How can a binder grip a surface where greasy and charged side chains lie close together? Covering a hydrophobic group is usually favorable, but covering a charge strips away water that a partner must replace. Our target is a NUDIX hydrolase from Burkholderia metallica, and our binder is a nanobody. None of these designs has been made or assayed, so all structures and binding effects are predictions.

Target sequence: MRERATVLCRRGDRILLVARSHARWALPGGRPKPDESLSDAARRELAEETGLACRNLRYLFRAAGKHKLHHVFLADLDAHAVARPSREIAHCAWFDRQAIASIDCSAPTPAIVELALDMTLDAPPVLFMIHVDAAQAVPTE

Starting nanobody: QLQLVESGGGLVQAGGSMRLSCAASRNIPRYVMGWHRQAPGKQRELVAKILYDIAAYADSVKGRFTISRDNTKNTVYLQMNSLKVEDTAVYYCAARLSSGSERYWGQGTQVTVSS

Predicted structure:
């Protein structure tokens, strides 16, 4: 099963999605390079696709689908950070949670978003932010 | 209203296996279904969640537990293998409609893992 670093960026109730030209919307992310950690891949893909730099990443969960194993990270962004499409990404946009169910997303994206958001409801925000540490937040297989 | 009824709990020796079931009172295909657990004196914690065919697991149970669903029976399962004493808890079924905020809970089923 192919592994992928997948990044959830939240701003209030909105989630950042990206799309290539004529492609469905998806969460930012991609495969790690050889010898690259999943958290380093998450940071690199976010920057390459959107120009965003995150302060911290928190590992949320693994999501096992039929073809891919998604390692889902929550990115801590500056409150005023502006996403700009870069490289092969043609569009970046912030979507309300409810809109994600009705827009043209890649097949796993709406489910991953809902699972990630549901998980954040189970922890207090301060505790959640305190445990975001690249060395401790990324599980080793 | 959505009602959830857990079953399948009980006493099991460490290293053993157990399967929990959660029967829902209505169709669940658009619900995020999940299992949480609460050990004595601790806060309730997530164990596993599933939406459509995408499952997510807490790190403490990865590789040992499997969540699955049967939409024709409105039932969600938790297959628990290689059980540890630390898995002892009341296990709760949870459901939340996609894009909704309200979560429904079952009554819980006790799982006790003896050494």
């Amino acid at each position: 099963m192919r592994e992928r670093a997948t990044v959830l960026c939240r701003r209030g109730d909105r989630i950042l999605l990206v799309a290539r030209s004529h492609a469905r919307w998806a969460l930012p992310g991609g495969r790690p390079k050889p010898d690259e950690s999943l958290s380093d891949a998450a940071r690199r893909e976010l920057a390459e696709e959107t120009g965003l730099a995150c302060r911290n990443l928190r590992y949320l969960f693994r999501a096992a689908g039929k073809h891919k194993l998604h390692h889902v990270f929550l990115a801590d962004l500056d409150a005023h950070a502006v996403a700009r499409p870069s490289r092969e990404i043609a569009h970046c946009a912030w979507f309300d949670r409810q809109a994600i169910a009705s827009i043209d997303c890649s097949a796993p994206t709406p489910a991953i978003v809902e699972l990630a958001l549901d998980m954040t409801l189970d922890a207090p925000p301060v505790l959640f932010m305190i445990h975001v540490d690249a060395a401790q937040a990324v599980p080793t297989e | 209203q959505l009602q959830l009824v857990e079953s399948g709990g009980g006493l099991v020796q460490a290293g053993g296996s157990m399967r929990l079931s959660c029967a829902a009172s209505r169709n669940i295909p658009r619900y995020v279904m999940g299992w949480h657990r609460q050990a004595p004196g601790k806060q309730r914690e997530l164990v596993a969640k599933i939406l459509y065919d995408i499952a997510a697991y807490a790190d403490s149970v990865k590789g040992r537990f499997t969540i699955s669903r049967d939409n024709t029976k409105n039932t969600v399962y938790l297959q628990m293998n290689s059980l540890k004493v630390e898995d002892t808890a009341v296990y709760y079924c949870a459901a939340r409609l996609s894009s909704g905020s309200e979560r429904y809970w079952g009554q819980g089923t006790q799982v006790t893992v003896s050494s």

Numbering runs sequentially along each chain, without an antibody scheme. Each candidate mutates the incumbent, the best nanobody so far, in its complementarity-determining regions (CDRs).

## Candidate 1

Problem: The starting design has no reliable pose, so S99 in its CDR3 has no known partners. Does S99K, adding a long, positive side chain, help?

Solution: It ranks about level with the start, which remains the incumbent. The lysine lies against target Q98 and E114, to no evident advantage.

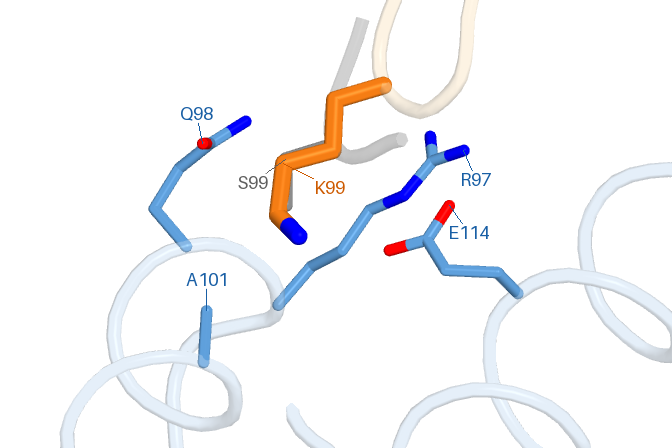
S99K near target R97, Q98 and E114, with the old side chain gray, the new one orange and target residues blue. The close-ups each come from a single predicted structure, whose polar contacts are dashed; the discussion ignores those that don't recur across predictions.

## Candidate 2

Problem: In CDR3, R96Q removes a charge and G100W adds a large ring. Neither original residue has dependable contacts. What happens?

Solution: The pair ranks lower. No trustworthy pose emerges to explain why.

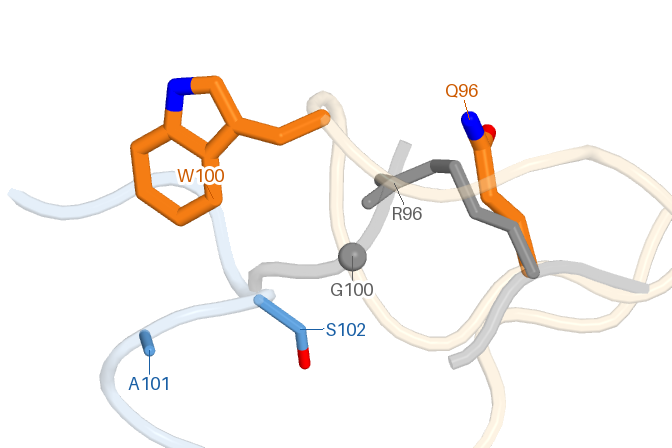
R96Q and G100W near target A101 and S102, with the old binder overlaid on the new pose.

## Candidate 3

Problem: Still without contacts to consult, suppose V32R puts an arginine in CDR1 while R96H takes one from CDR3. Is that a useful trade?

Solution: This candidate underperforms in silico. Its placement is uncertain too, leaving the cause open.

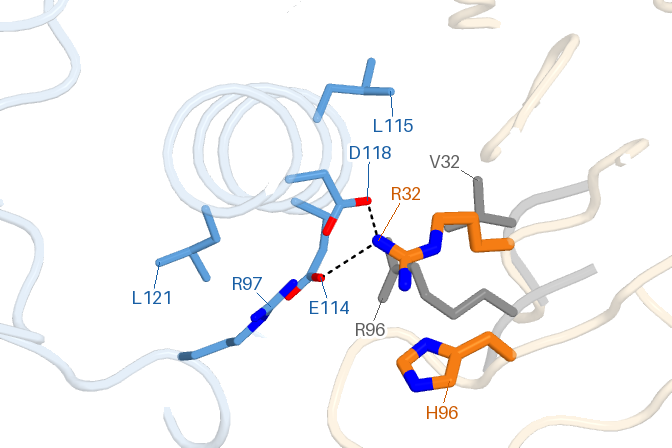
V32R and R96H with target R97, E114 and D118.

## Candidate 4

Problem: V32H in CDR1 and A56W in CDR2 replace small residues, their partners unknown, with rings. How does the extra bulk fare?

Solution: It comes out behind in the prediction, again without a credible pose. We keep the starting design.

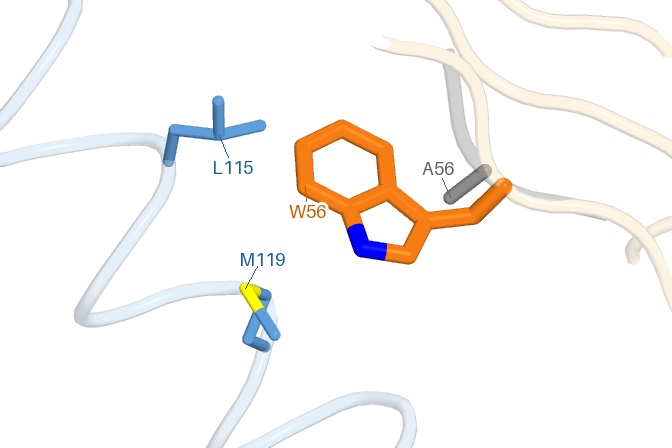
A56W near target L115 and M119, with the old binder overlaid on the new pose.

## Candidate 5

Problem: I54V shortens one CDR2 side chain and A55M lengthens its neighbor. Neither has an established contact beforehand. Which way does the ranking go?

Solution: The candidate ranks higher and becomes the incumbent. V54 meets a hydrophobic patch of target P108, A111 and L115, while M55 only grazes target R62, A63 and A64. Covering that patch plausibly helps, though the two mutations' effects cannot be separated.

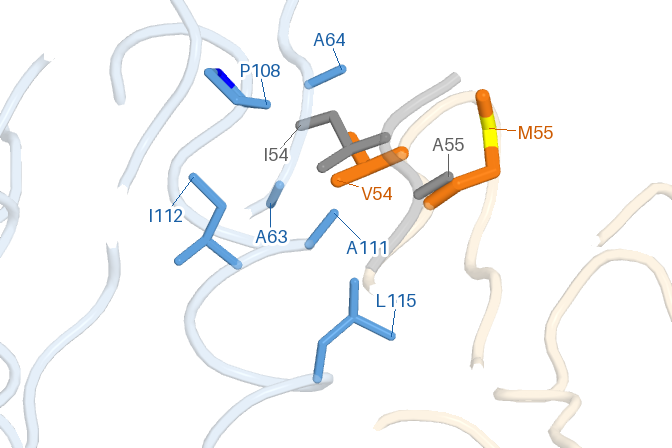
I54V and A55M with target A63, A64, P108, A111 and L115.

## Candidate 6

Problem: Binder S99 now hydrogen-bonds to target E114 through both backbone and side chain. What follows from S99V?

Solution: The result is a poorer predicted binder. Valine rests against target R97, L117 and D118, but the pose shifts. Binder V32 leaves target D118, and binder R96 loses its bond to the E114 backbone. These losses, with that of the hydroxyl, may outweigh the new packing in this setting.

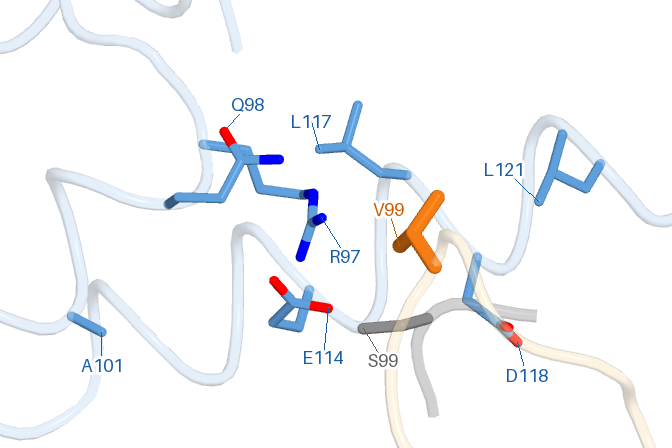
S99V among target R97, E114, L117 and D118.

## Candidate 7

Problem: Binder R96 forms salt bridges with target E114 and D118 and bonds to the E114 backbone, yet sits near the target's positive R97. Binder S98 just brushes E114. What do R96D and S98K do together?

Solution: They rank far lower, and the pose becomes unreliable. A likely cause is that aspartate would face acidic residues that arginine complemented, although S98K may contribute.

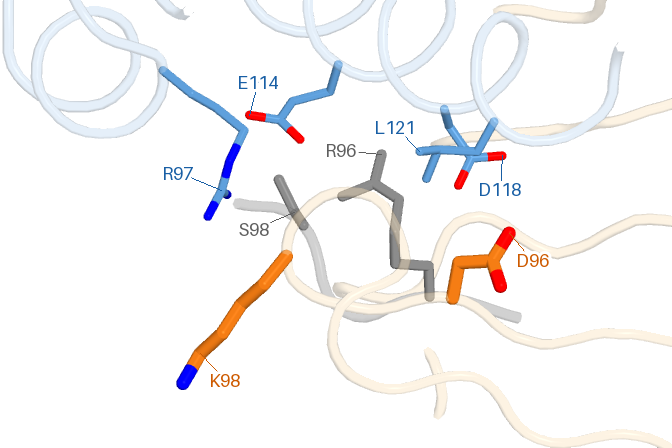
R96D and S98K with target R97, E114 and D118.

## Candidate 8

Problem: R103 in CDR3 pairs with target D118 and D122, bonds to the D118 backbone and leans on target L121. How does the aromatic replacement R103Y compare?

Solution: It ranks worse. Tyrosine touches and hydrogen-bonds to D118, but cannot form salt bridges. The pose shifts, separating binder V32 from D118 and binder L51 from target L115. This acidic stretch seems to prefer a positive partner.

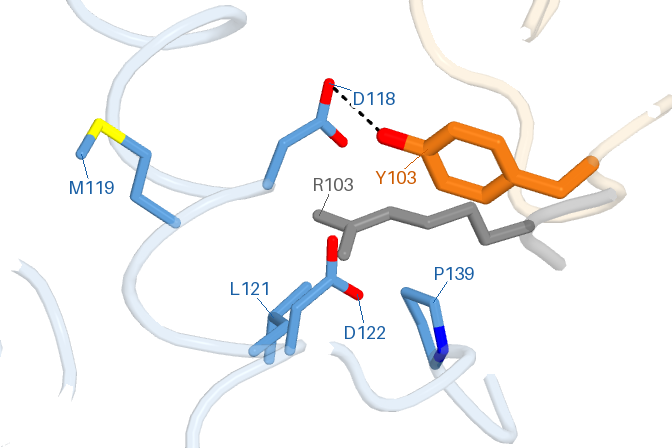
R103Y beside target D118, L121 and D122.

## Candidate 9

Problem: A56 in CDR2 touches target F61. What does the larger, branched side chain of A56I bring?

Solution: A56I outperforms the incumbent in silico and is carried forward. Isoleucine reaches target A63 and M119 as well as F61. As the pose adjusts, binder Y52 meets target A111, while binder R103 leaves target L121. The gain probably comes from filling hydrophobic space between the target's strand and helix.

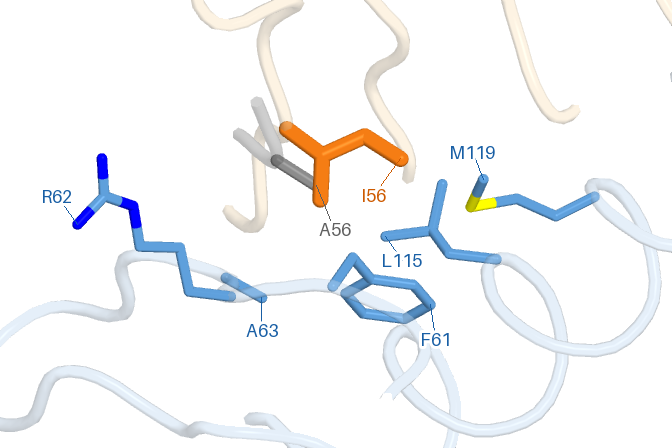
A56I with target F61, A63, L115 and M119.

## Candidate 10

Problem: Binder V54 covers target P108, A111 and L115, and binder M55 shares a backbone-to-backbone hydrogen bond with target A64. What should we expect of V54F with M55T?

Solution: The pair comes out ahead in the prediction, and both mutations stay. F54 spans target G65, P108 and A111, and T55 preserves the backbone bond. Binder I56 adds L115 and binder R103 regains target L121, although binder S99 loses its side-chain bond to target E114. The broad ring may suit the surface around glycine and proline, and threonine favors an extended backbone, so either could help.

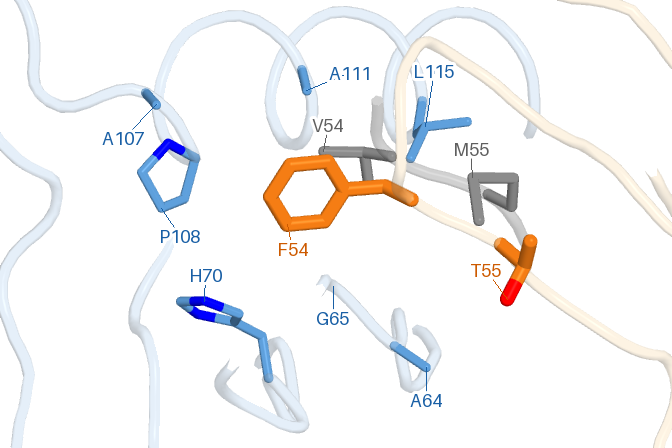
V54F and M55T near target A64, G65, P108 and A111.

## Candidate 11

Problem: Binder S99 now holds target E114 by its backbone alone, and binder S101 scarcely reaches target L121. How does S99V fare alongside S101N?

Solution: This is a better predicted binder, and the new incumbent. V99 bonds through its backbone to target R97 and E114 and rests on target Q98. N101 hydrogen-bonds to R97, and the binder's framework H36 gains a bond to target D122. Valine may cost less now that the serine hydroxyl has no target partner, but S101N could equally explain the contrast with candidate 6.

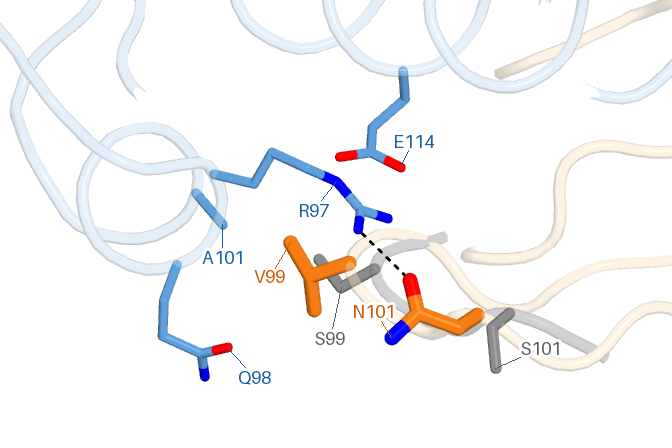
S99V and S101N with target R97, Q98 and E114.

## Candidate 12

Problem: L51 in CDR2 sits against target A111, E114 and L115, while binder R103 bridges target D118 and D122. What comes of L51E with R103N?

Solution: The design falls far behind in the prediction. It adopts a different pose, with E51 touching and hydrogen-bonding to target L38 and S39, and N103 finding no stable partner. Placing an acid beside E114 while removing salt bridges probably makes the former site unfavorable.

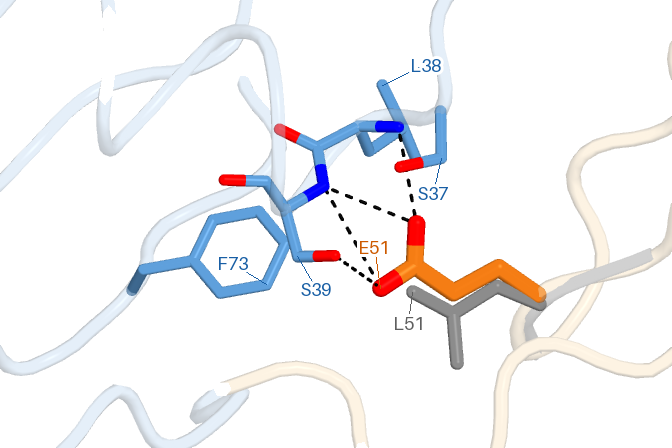
L51E near target L38 and S39, with the old binder overlaid on the new pose.

## Candidate 13

Problem: In CDR3, the G100 backbone and the N101 side chain both hydrogen-bond to target R97. How do G100A and N101E change matters?

Solution: They rank far worse. Despite its opposite charge, E101 makes no lasting contact with R97 or any other target residue, and A100 only skims R97. The shifted pose adds some hydrophobic packing, but binder H36 loses its bond to target D122, and binder K49 its packing on target L115 and D118. Perhaps the loop needs glycine's flexibility, or the nearby acids repel glutamate.

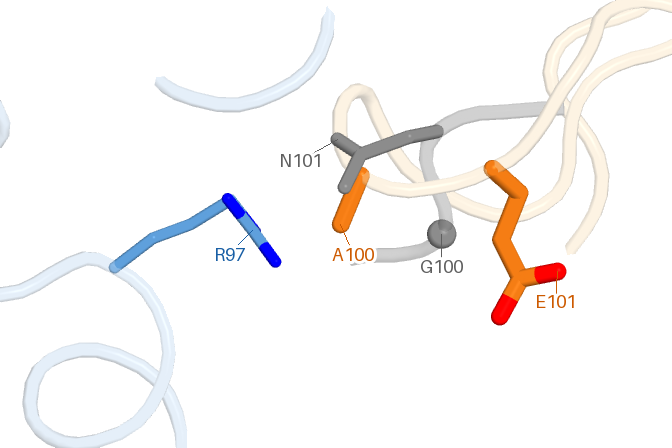
G100A and N101E near target R97, with the old binder overlaid on the new pose.

## Candidate 14

Problem: Binder L51 contacts target A111, E114 and L115. Binder V99 touches target Q98 and bonds to target R97 and E114. What if L51F and V99I enlarge both?

Solution: The candidate ranks lower. F51 keeps leucine's partners, while I99 retains only the backbone bond to E114. The added bulk appears to gain nothing and may disturb the loop's fit.

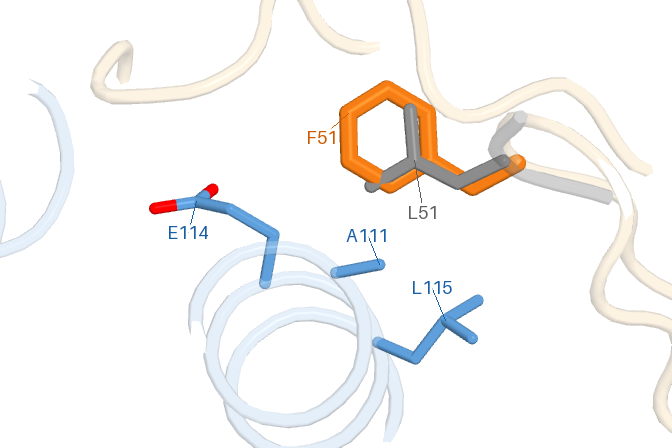
L51F against target A111, E114 and L115.

## Candidate 15

Problem: L51I moves the branch point of the leucine lying on target A111, E114 and L115. R103Y replaces the arginine paired with target D118 and D122. How does this combination rank?

Solution: It underperforms by a wide margin in silico. I51 keeps the same neighbors, and Y103 touches both aspartates and hydrogen-bonds to D118, without salt bridges. Binder V32 and L46 lose their packing on target D118 and M119, respectively, and binder H36 its bond to D122. The lost charge probably matters, as in candidate 8, though L51I may add to the cost.

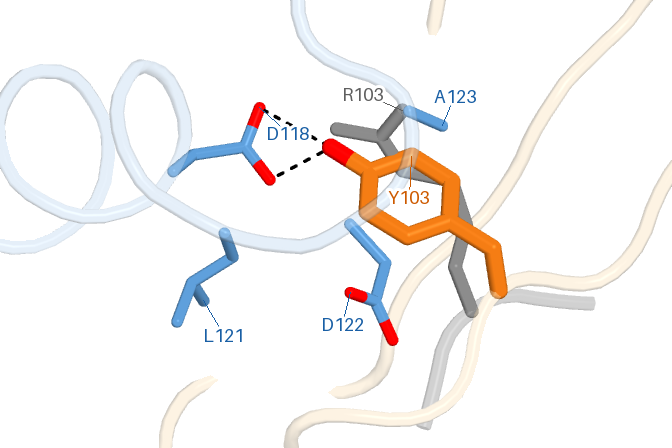
R103Y with target D118, L121 and D122.

## What the target asks for

The best design is candidate 11, which carries I54F, A55T, A56I, S99V and S101N. It ranks far higher than the start, and its interface is confidently predicted.

Final nanobody: QLQLVESGGGLVQAGGSMRLSCAASRNIPRYVMGWHRQAPGKQRELVAKILYDFTIYADSVKGRFTISRDNTKNTVYLQMNSLKVEDTAVYYCAARLSVGNERYWGQGTQVTVSS

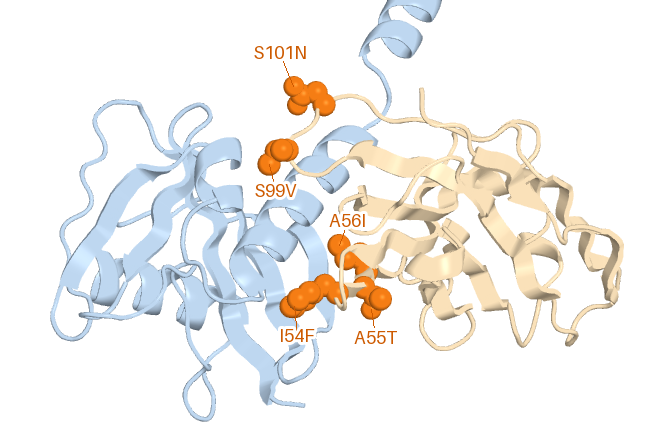
The final complex, with the target pale blue, the binder pale orange and side chains that differ from the start as orange spheres.

The predictions favor hydrophobic packing from CDR2. Binder L51 lies along the target helix, F54 covers the patch around target P108, and I56 reaches between target F61 and M119. Binder T55 contributes a backbone bond to target A64.

Beside this patch, they favor positive side chains at binder K49, R96 and R103, facing the target's acidic row of E114, D118 and D122. Binder V99, G100 and N101 supply backbone and neutral side-chain hydrogen bonds to target R97.

The changes to avoid are removing the arginine at binder position 96 or 103, introducing acids at 51, 96 or 101, and enlarging L51, V99 or G100. Most of these cautions rest on paired mutations, and only the preference for R103 over tyrosine is tested alone.